# Replacements in a minibinder against a baseplate protein J-like domain-containing protein

The starting design was a 65-residue minibinder that laid two helices across strands, loops and a helical stretch of its target, a baseplate protein J-like domain-containing protein.

Starting design: NMSYKEQIKEVKKEIKEVGRELAKYLKLHYIGGGDYSEEIKELQRELMELFDELEELKEEEREAQ

Target, possibly one domain of the full protein: MIMWFELLKRIQDVLIVCKVSAPVQLGAVIPQHANVDEIGKIMLVRGSETVNDESIENELLVTIYLEAWVRNDDPDLSVGYARISELEWQIDAALKQMRQAVGSLNEDICVLNGSNYQILDLKVKQKTGDLDALRPLLGSQYTIECRLFDLTREGGIY

Predicted complex (target, then binder):
């Protein structure tokens, strides 16, 4: 399995195990076509891969985007903010738990056996709202930076 | 007393040193079949703290401009 796809699946699995209330889908569609309801929807999307930060041998920096969407048909607009903020709180908690599992060398979380990578670090670099541009849908986009180590590349054996 | 630029340089040097040692133990553990879980765990925590420190210093340097 190629690394970026296995990484997306691992993040999806963590969100599901942490019981985030919205369904988690791999890949994005226009949110108006995603059948977003009051419970919401999470869409995970691959971003960039880069090797130009040479702090660690065999390191790869990968960006993952997470879009969270909820629907609010209530005329009180703050009901929508309450819904998206609750979903964000759940996502934040799950990603923090994932980072802690990586830091404690929980191999079920940090080792991508299908592609032979290990997750060294994962953190949210940015969260951006949608400026209420798509009401009744409200969105939040996470930029997640993942640091990965390629376990298959030959280097010094020591 | 050190400038932000000097502090960033020192943190980058520490990241490289810790990262080289971590890469060694990752290869010995997963490819070589040894058990270096405790060494890897300690180095990974240190490296994650250094990454956080680096980001804080870069933000502080940006705000000081």
């Amino acid at each position: 399995m190629i690394m970026w796809f296995e990484l997306l699946k691992r993040i999806q699995d963590v969100l599901i195990v942490c019981k985030v209330s919205a369904p988690v889908q791999l890949g994005a569609v226009i949110p108006q076509h995603a059948n977003v309801d009051e419970i919401g929807k999470i869409m995970l999307v691959r971003g960039s891969e880069t090797v130009n930060d040479e702090s660690i041998e065999n390191e790869l920096l990968v960006t993952i985007y997470l879009e969270a969407w909820v629907r609010n048909d209530d005329p009180d607009l703050s009901v929508g903010y309450a819904r998206i903020s609750e979903l964000e709180w759940q996502i934040d908690a799950a990603l923090k738990q994932m980072r802690q599992a990586v830091g404690s060398l929980n191999e079920d979380i940090c080792v991508l056996n299908g592609s032979n990578y290990q997750i060294l670090d994962l953190k949210v670099k940015q969260k951006t709202g949608d400026l209420d541009a798509l009401r009744p849908l409200l969105g939040s986009q996470y930029t997640i930076e993942c640091r990965l180590f390629d376990l298959t590349r030959e280097g010094g054996i020591y | 007393n050190m400038s932000y630029k000097e502090q960033i340089k020192e943190v980058k040097k520490e990241i490289k040193e810790v990262g080289r040692e971590l890469a060694k133990y990752l290869k010995l553990h997963y490819i070589g079949g040894g058990d270096y879980s405790e060494e890897i765990k300690e180095l990974q925590r240190e490296l994650m703290e250094l990454f956080d420190e680096l980001e804080e210093l870069k933000e502080e340097e940006r705000e000081a401009q």

Helix 1 rested on target Phe149 and Leu151. Helix 2 ran from target Leu105 to a basic patch formed by target Arg99, Lys123 and Lys125. All structures and changes in binding were computed, not measured. Each mutant was made from the current lead, initially the starting design.

## Gly19→Thr/Lys27→Gln/Gln44→Met/Glu55→Leu

Binder Gly19 grazed target Ile56, Lys27 paired with target Glu57, and Glu55 with target Lys125. Gln44 hydrogen-bonded to target Gln118 and the backbone of Val102 and Leu120. With all four replaced, predicted binding was far weaker. No reliable pose emerged; lost polar contacts may have mattered, but no single replacement could be blamed.

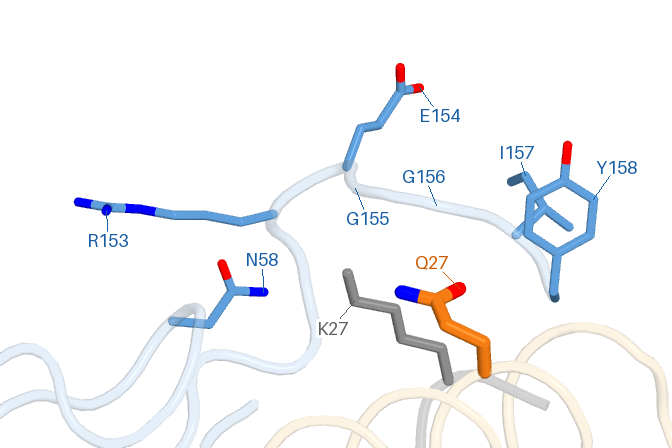
Lys27→Gln overlaid on the earlier pose near target Asn58 and Glu154, with the old side chain gray, the new one orange and target residues blue. Each close-up shows one of several predicted models, with close polar atoms joined by dashes; some don't hold up in repeat predictions, and the text doesn't count them.

## Leu22→Asn

Binder Leu22 lay at the margin of target Leu120. Asparagine was expected to hurt. It kept that faint contact, but binder Tyr30 lost its hydrogen bond to target Gln118, and Gln44 its bond to the target Leu120 backbone. Binder Lys12 and Lys16 gained polar contacts, suggesting a shift in seating that cost more than it returned.

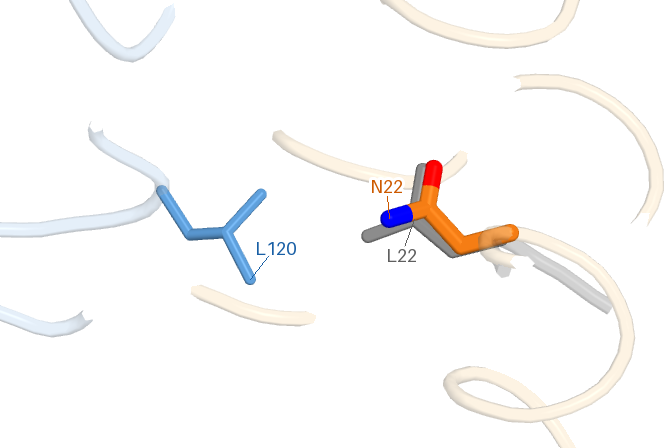
Leu22→Asn beside target Leu120.

## Ala23→Val

Binder Ala23 sat against target Phe149. The valine mutant was a poorer predicted binder. Its placement was uncertain, so contacts could not explain the result.

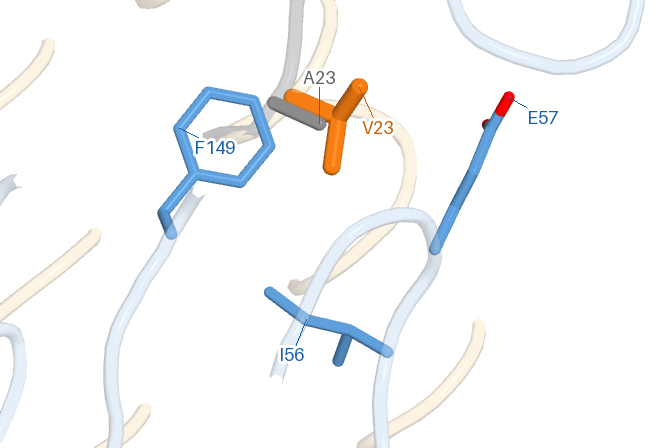
Ala23→Val with target Ile56, Glu57 and Phe149.

## Lys41→Val

Binder Lys41 lay across target Ser104 and Leu105. Shortening it to an uncharged valine was predicted to be harmful. Without a dependable model of the complex, the cause stayed open.

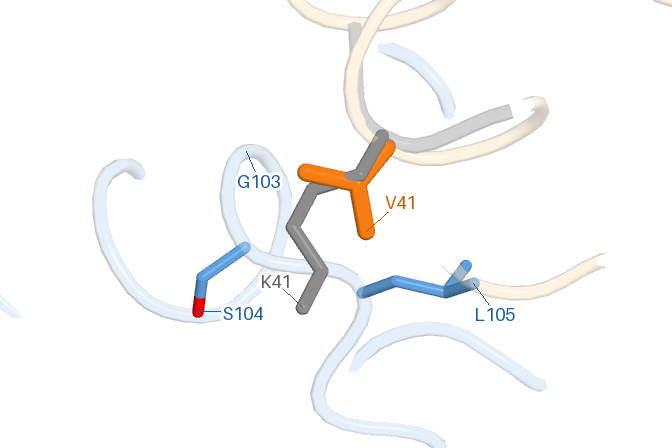
Lys41→Val with target Gly103, Ser104 and Leu105.

## Tyr30→Ser/Asp52→Gln

Binder Tyr30 hydrogen-bonded to target Glu107 and Gln118 and leaned on Leu151, while binder Asp52 formed salt bridges with target Arg99 and Lys123. The predicted effect was strongly negative, and the pose was unresolved. Serine lacks the ring's reach and glutamine lacks the charge, so either loss could have contributed.

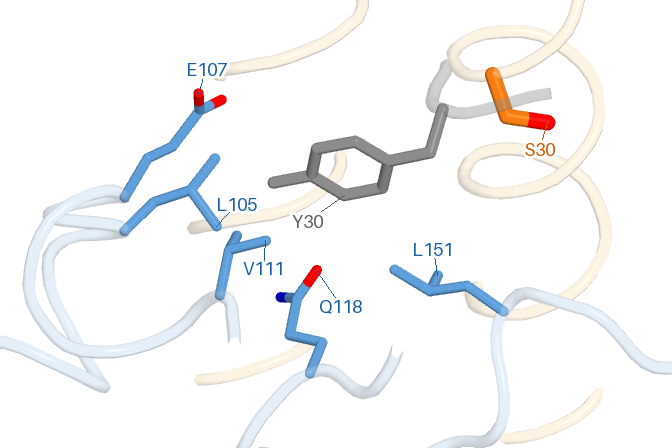
Tyr30→Ser overlaid on the earlier pose near target Glu107, Gln118 and Leu151.

## Lys27→Tyr

Besides pairing with target Glu57, binder Lys27 touched target Phe149. Tyrosine made predicted binding weaker. The mutant could not be placed reliably, though an uncharged ring would necessarily have given up the salt bridge.

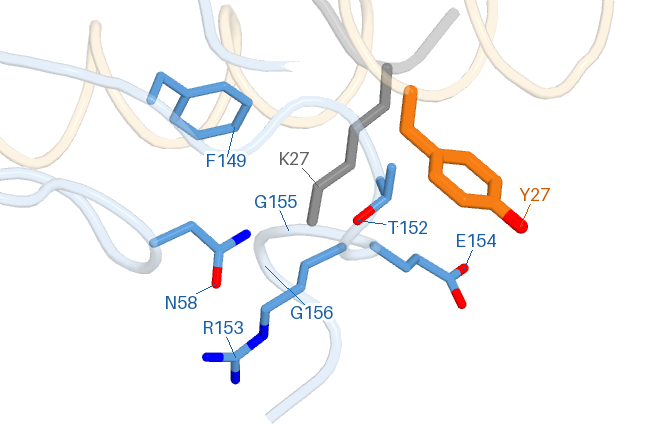
Lys27→Tyr near target Asn58, Phe149 and Glu154.

## Leu26→Asn/Leu47→Asp

Binder Leu26 and Leu47 made hydrophobic contact with target Phe149 and Ile56, respectively. The polar pair was expected to hurt. Asn26 hydrogen-bonded to target Gln118, which lost its bond to binder Tyr30, and Asp47 formed a salt bridge with target Arg147. Polar groups must shed water to enter an interface, and the new bonds probably did not repay that cost.

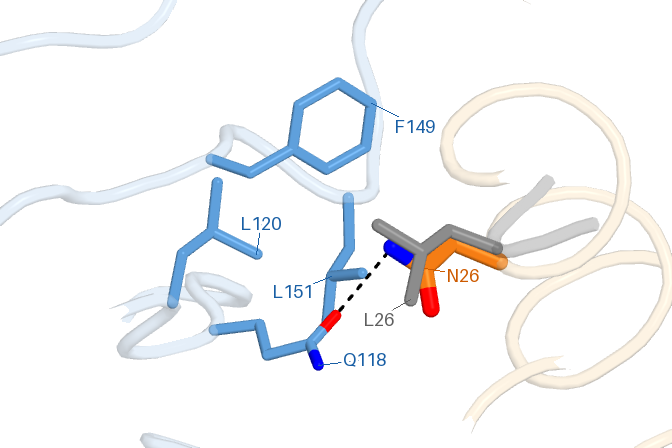
Leu26→Asn among target Gln118, Leu120, Phe149 and Leu151.

## Tyr30→Asn

Binder Tyr30, which spanned target Glu107, Gln118 and Leu151, was now replaced alone. The mutant was a much poorer predicted binder, with no trustworthy pose. Asparagine can also hydrogen-bond, so tyrosine's length and aromatic surface were probably what mattered.

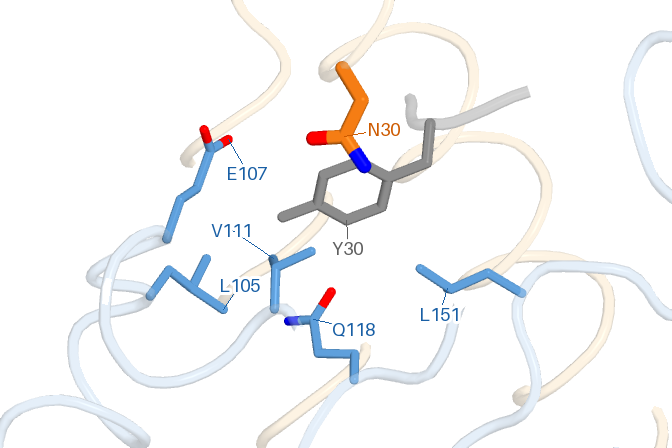
Tyr30→Asn with target Glu107, Gln118 and Leu151.

## Lys27→Arg

Arginine preserved the positive charge with which binder Lys27 engaged target Glu57. Predicted binding was far weaker. No clear pose was available to explain why, but keeping the charge was evidently insufficient in this background.

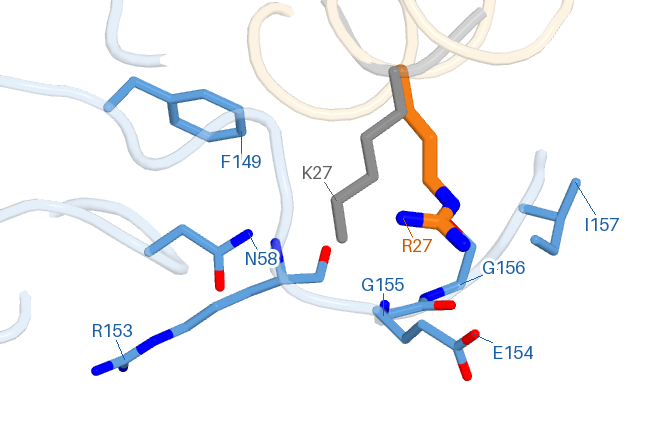
Lys27→Arg overlaid on the earlier pose near target Asn58, Phe149 and Glu154.

## Leu26→Ile/Ser37→Ala/Arg45→Lys/Met48→Lys

Binder Leu26 rested on target Phe149, Ser37 and Arg45 brushed target Leu105 and Gly103, and Met48 covered target Arg99, Gly103 and Asp121. The combination was predicted to be very harmful and left the pose uncertain. Lys48 may have been repelled by target Arg99, though its effect was not isolated.

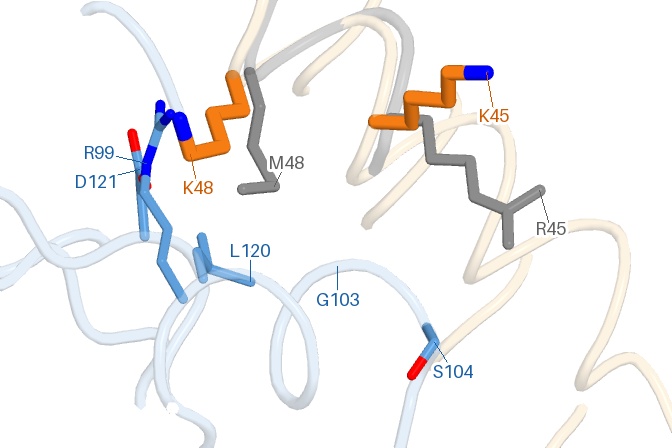
Met48→Lys/Arg45→Lys overlaid on the earlier pose near target Arg99, Gly103 and Asp121.

## Ala23→Val/Lys27→Gln/Gln44→Lys/Phe51→Trp

Binder Ala23 touched target Phe149, Lys27 paired with target Glu57, Gln44 bonded to target Gln118 and nearby backbone, and Phe51 lay on target Arg147. Together the replacements were expected to help, and this mutant became the current lead.

Val23 reached target Ile56 and Glu57 as well as Phe149, while Gln27 gave up the salt bridge. Lys44 hydrogen-bonded to target Gln118 and the backbone of Val102 and Ile119, and lay along Val102 and Leu120. Trp51 spread over target Leu120, Asp121 and Arg147. Broader packing plausibly drove the gain, but no replacement could be credited separately. Valine at 23 had been unfavorable alone, so it was either outweighed or better accommodated here.

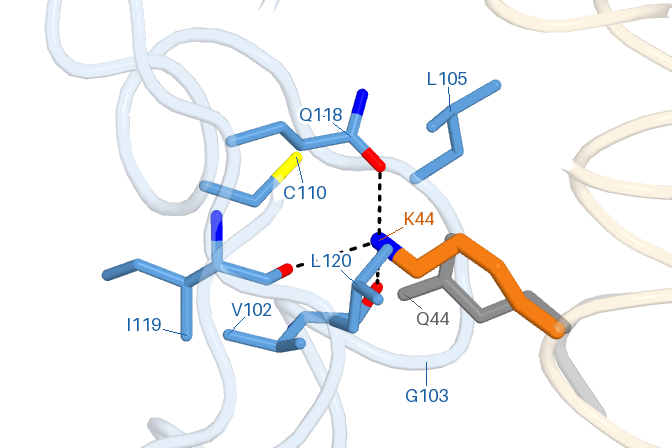
Gln44→Lys with target Val102, Gln118, Ile119 and Leu120.

## Gly19→Ala/Lys44→Gln

In the new lead, binder Gly19 skimmed target Ile56, and Lys44 held the target backbone at Val102 and Ile119. Adding a methyl group at 19 while restoring Gln44 had a strongly negative predicted effect. No dependable pose remained. Losing lysine's reach could explain this, as could crowding at 19, where an earlier unfavorable mutant had also added bulk.

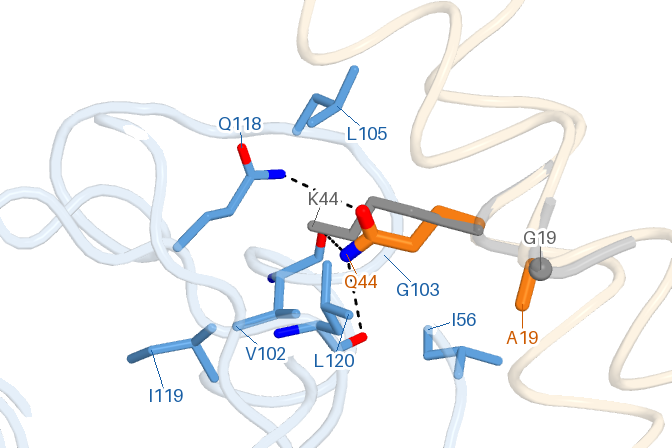
Gly19→Ala/Lys44→Gln with target Ile56, Val102, Gln118 and Ile119.

## Leu47→Met/Met48→Gln

Binder Leu47 contacted target Ile56, and Met48 stretched over target Arg99, Gly103 and Asp121. Predicted binding was much weaker, and the complex was poorly defined. Both mutants that made position 48 more polar had now fared badly, hinting at a need for nonpolar packing, though neither changed it alone.

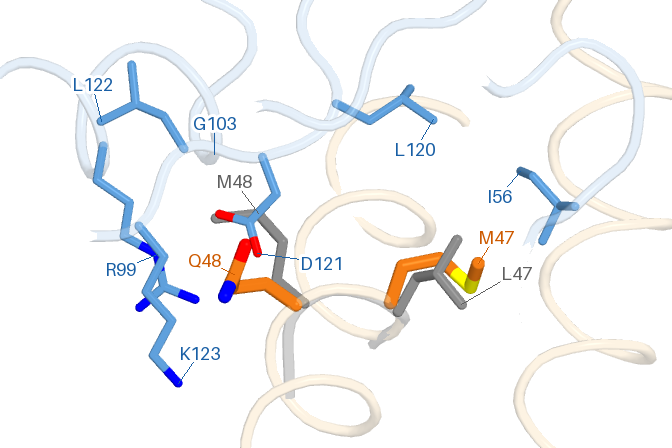
Leu47→Met/Met48→Gln overlaid on the earlier pose near target Ile56, Arg99 and Asp121.

## Glu55→Met

In the current lead, binder Glu55 formed salt bridges with target Lys123 and Lys125. Methionine was expected to hurt greatly. The pose was unresolved, but a neutral side chain of similar length presumably could not stand in for an acid between these lysines.

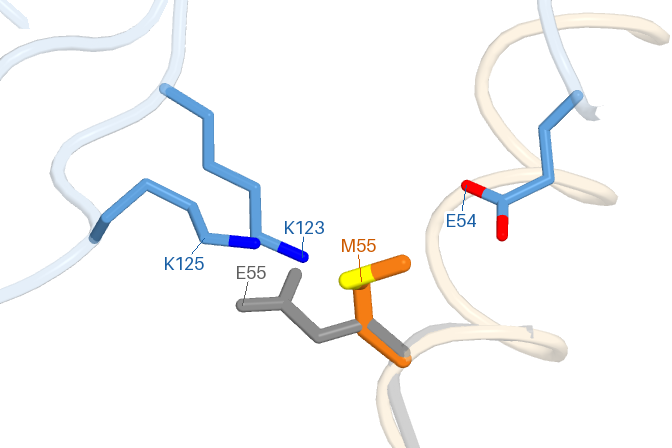
Glu55→Met overlaid on the earlier pose near target Glu54, Lys123 and Lys125.

## Trp51→Asp/Asp52→Ser

Binder Trp51 covered target Leu120, Asp121 and Arg147, and Asp52 paired with target Arg99 and Lys123. This mutant was a far poorer predicted binder. Asp51 gained a salt bridge to target Arg147 but sat near the like-charged Asp121, and Ser52 made no lasting contact. The new ion pair apparently could not make up for the lost ring and salt bridges.

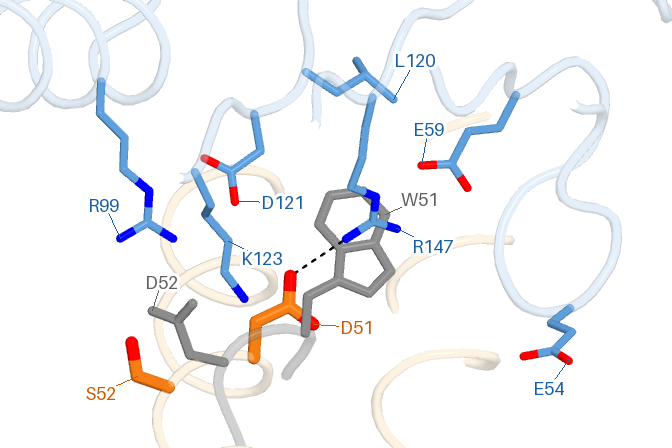
Trp51→Asp/Asp52→Ser with target Arg99, Asp121, Lys123 and Arg147.

## Ser37→His

Binder Ser37 only just reached target Leu105. Histidine was predicted to be helpful and was carried into the current lead. Its ring settled against that leucine, probably covering surface that serine was too small to bury. Elsewhere, binder Ile31 gained contact with target Glu154, and Tyr30 lost contact with target Val111.

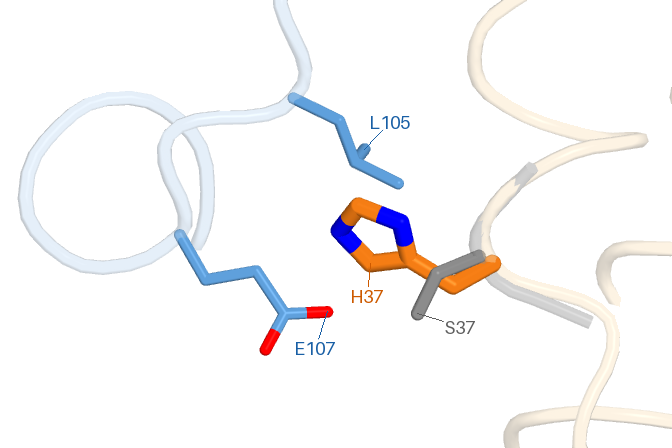
Ser37→His beside target Leu105 and Glu107.

## Leu26→Thr

Binder Leu26 still leaned on target Phe149. The predicted effect of threonine was negative. It kept that contact, but binder Tyr30 lost its bond to target Gln118 and Ile31 left target Glu154, despite new contacts from binder Leu22 and Gln27. Leucine's shape may have seated helix 1 better, consistent with the earlier mutants containing asparagine or isoleucine here.

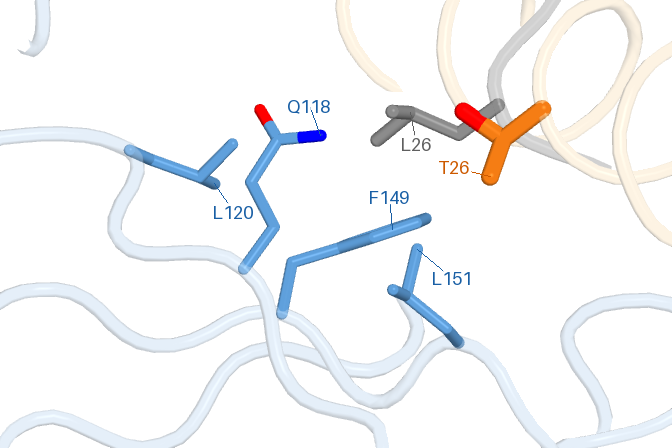
Leu26→Thr among target Gln118, Leu120, Phe149 and Leu151.

## Gln27→Arg/Lys41→Val

Binder Gln27 rested against target Glu154, and Lys41 against target Ser104 and Leu105. Predicted binding was stronger, and both replacements were kept. Arg27 restored a salt bridge to target Glu57, Val41 retained lysine's packing partners, and binder Ile31 lost contact with target Glu154. The salt bridge may have contributed, yet Arg27 and Val41 had each been unfavorable in the starting design. Their value seemingly depended on each other or on the intervening replacements.

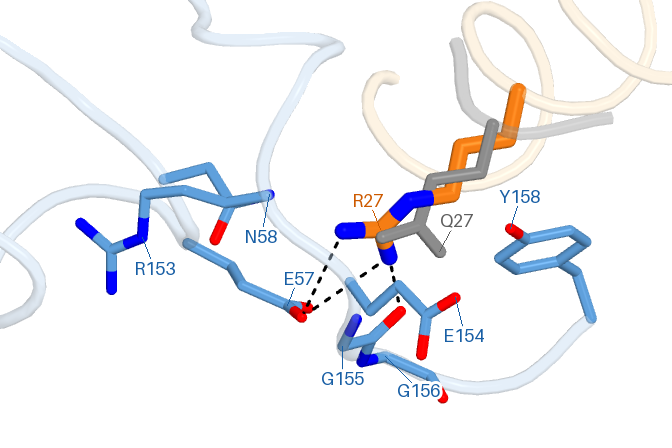
Gln27→Arg near target Glu57, Asn58 and Glu154.

## The final design and what the target favors

That last mutant was the best overall and a far better predicted binder than the start. It carried Ala23→Val/Lys27→Arg/Ser37→His/Lys41→Val/Gln44→Lys/Phe51→Trp, and its interface was modelled with confidence.

Final design: NMSYKEQIKEVKKEIKEVGRELVKYLRLHYIGGGDYHEEIVELKRELMELWDELEELKEEEREAQ

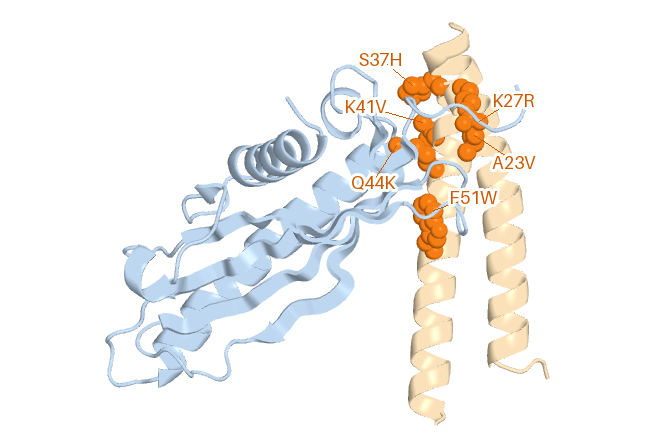
The final complex, with the target pale blue, the binder pale orange and side chains that differ from the start as orange spheres.

On helix 1, the predictions favored Leu26 against target Phe149 and a tyrosine at 30 reaching target Glu107 and Leu151. Val23, also on target Phe149, and Arg27, paired with target Glu57, were favored only in combination with other replacements.

On helix 2, the favored designs surrounded target Leu105 with His37, Ile40 and, again in combination, Val41. They offered the target backbone a long hydrogen-bond donor in Lys44, and covered the area around target Asp121 with nonpolar Met48 and the large ring of Trp51. Acids at 52 and 55 matched the target's basic patch.

The predictions argued against shrinking Tyr30, neutralizing those acids, or trading hydrophobic packing for short polar side chains, even when these formed new hydrogen bonds or salt bridges.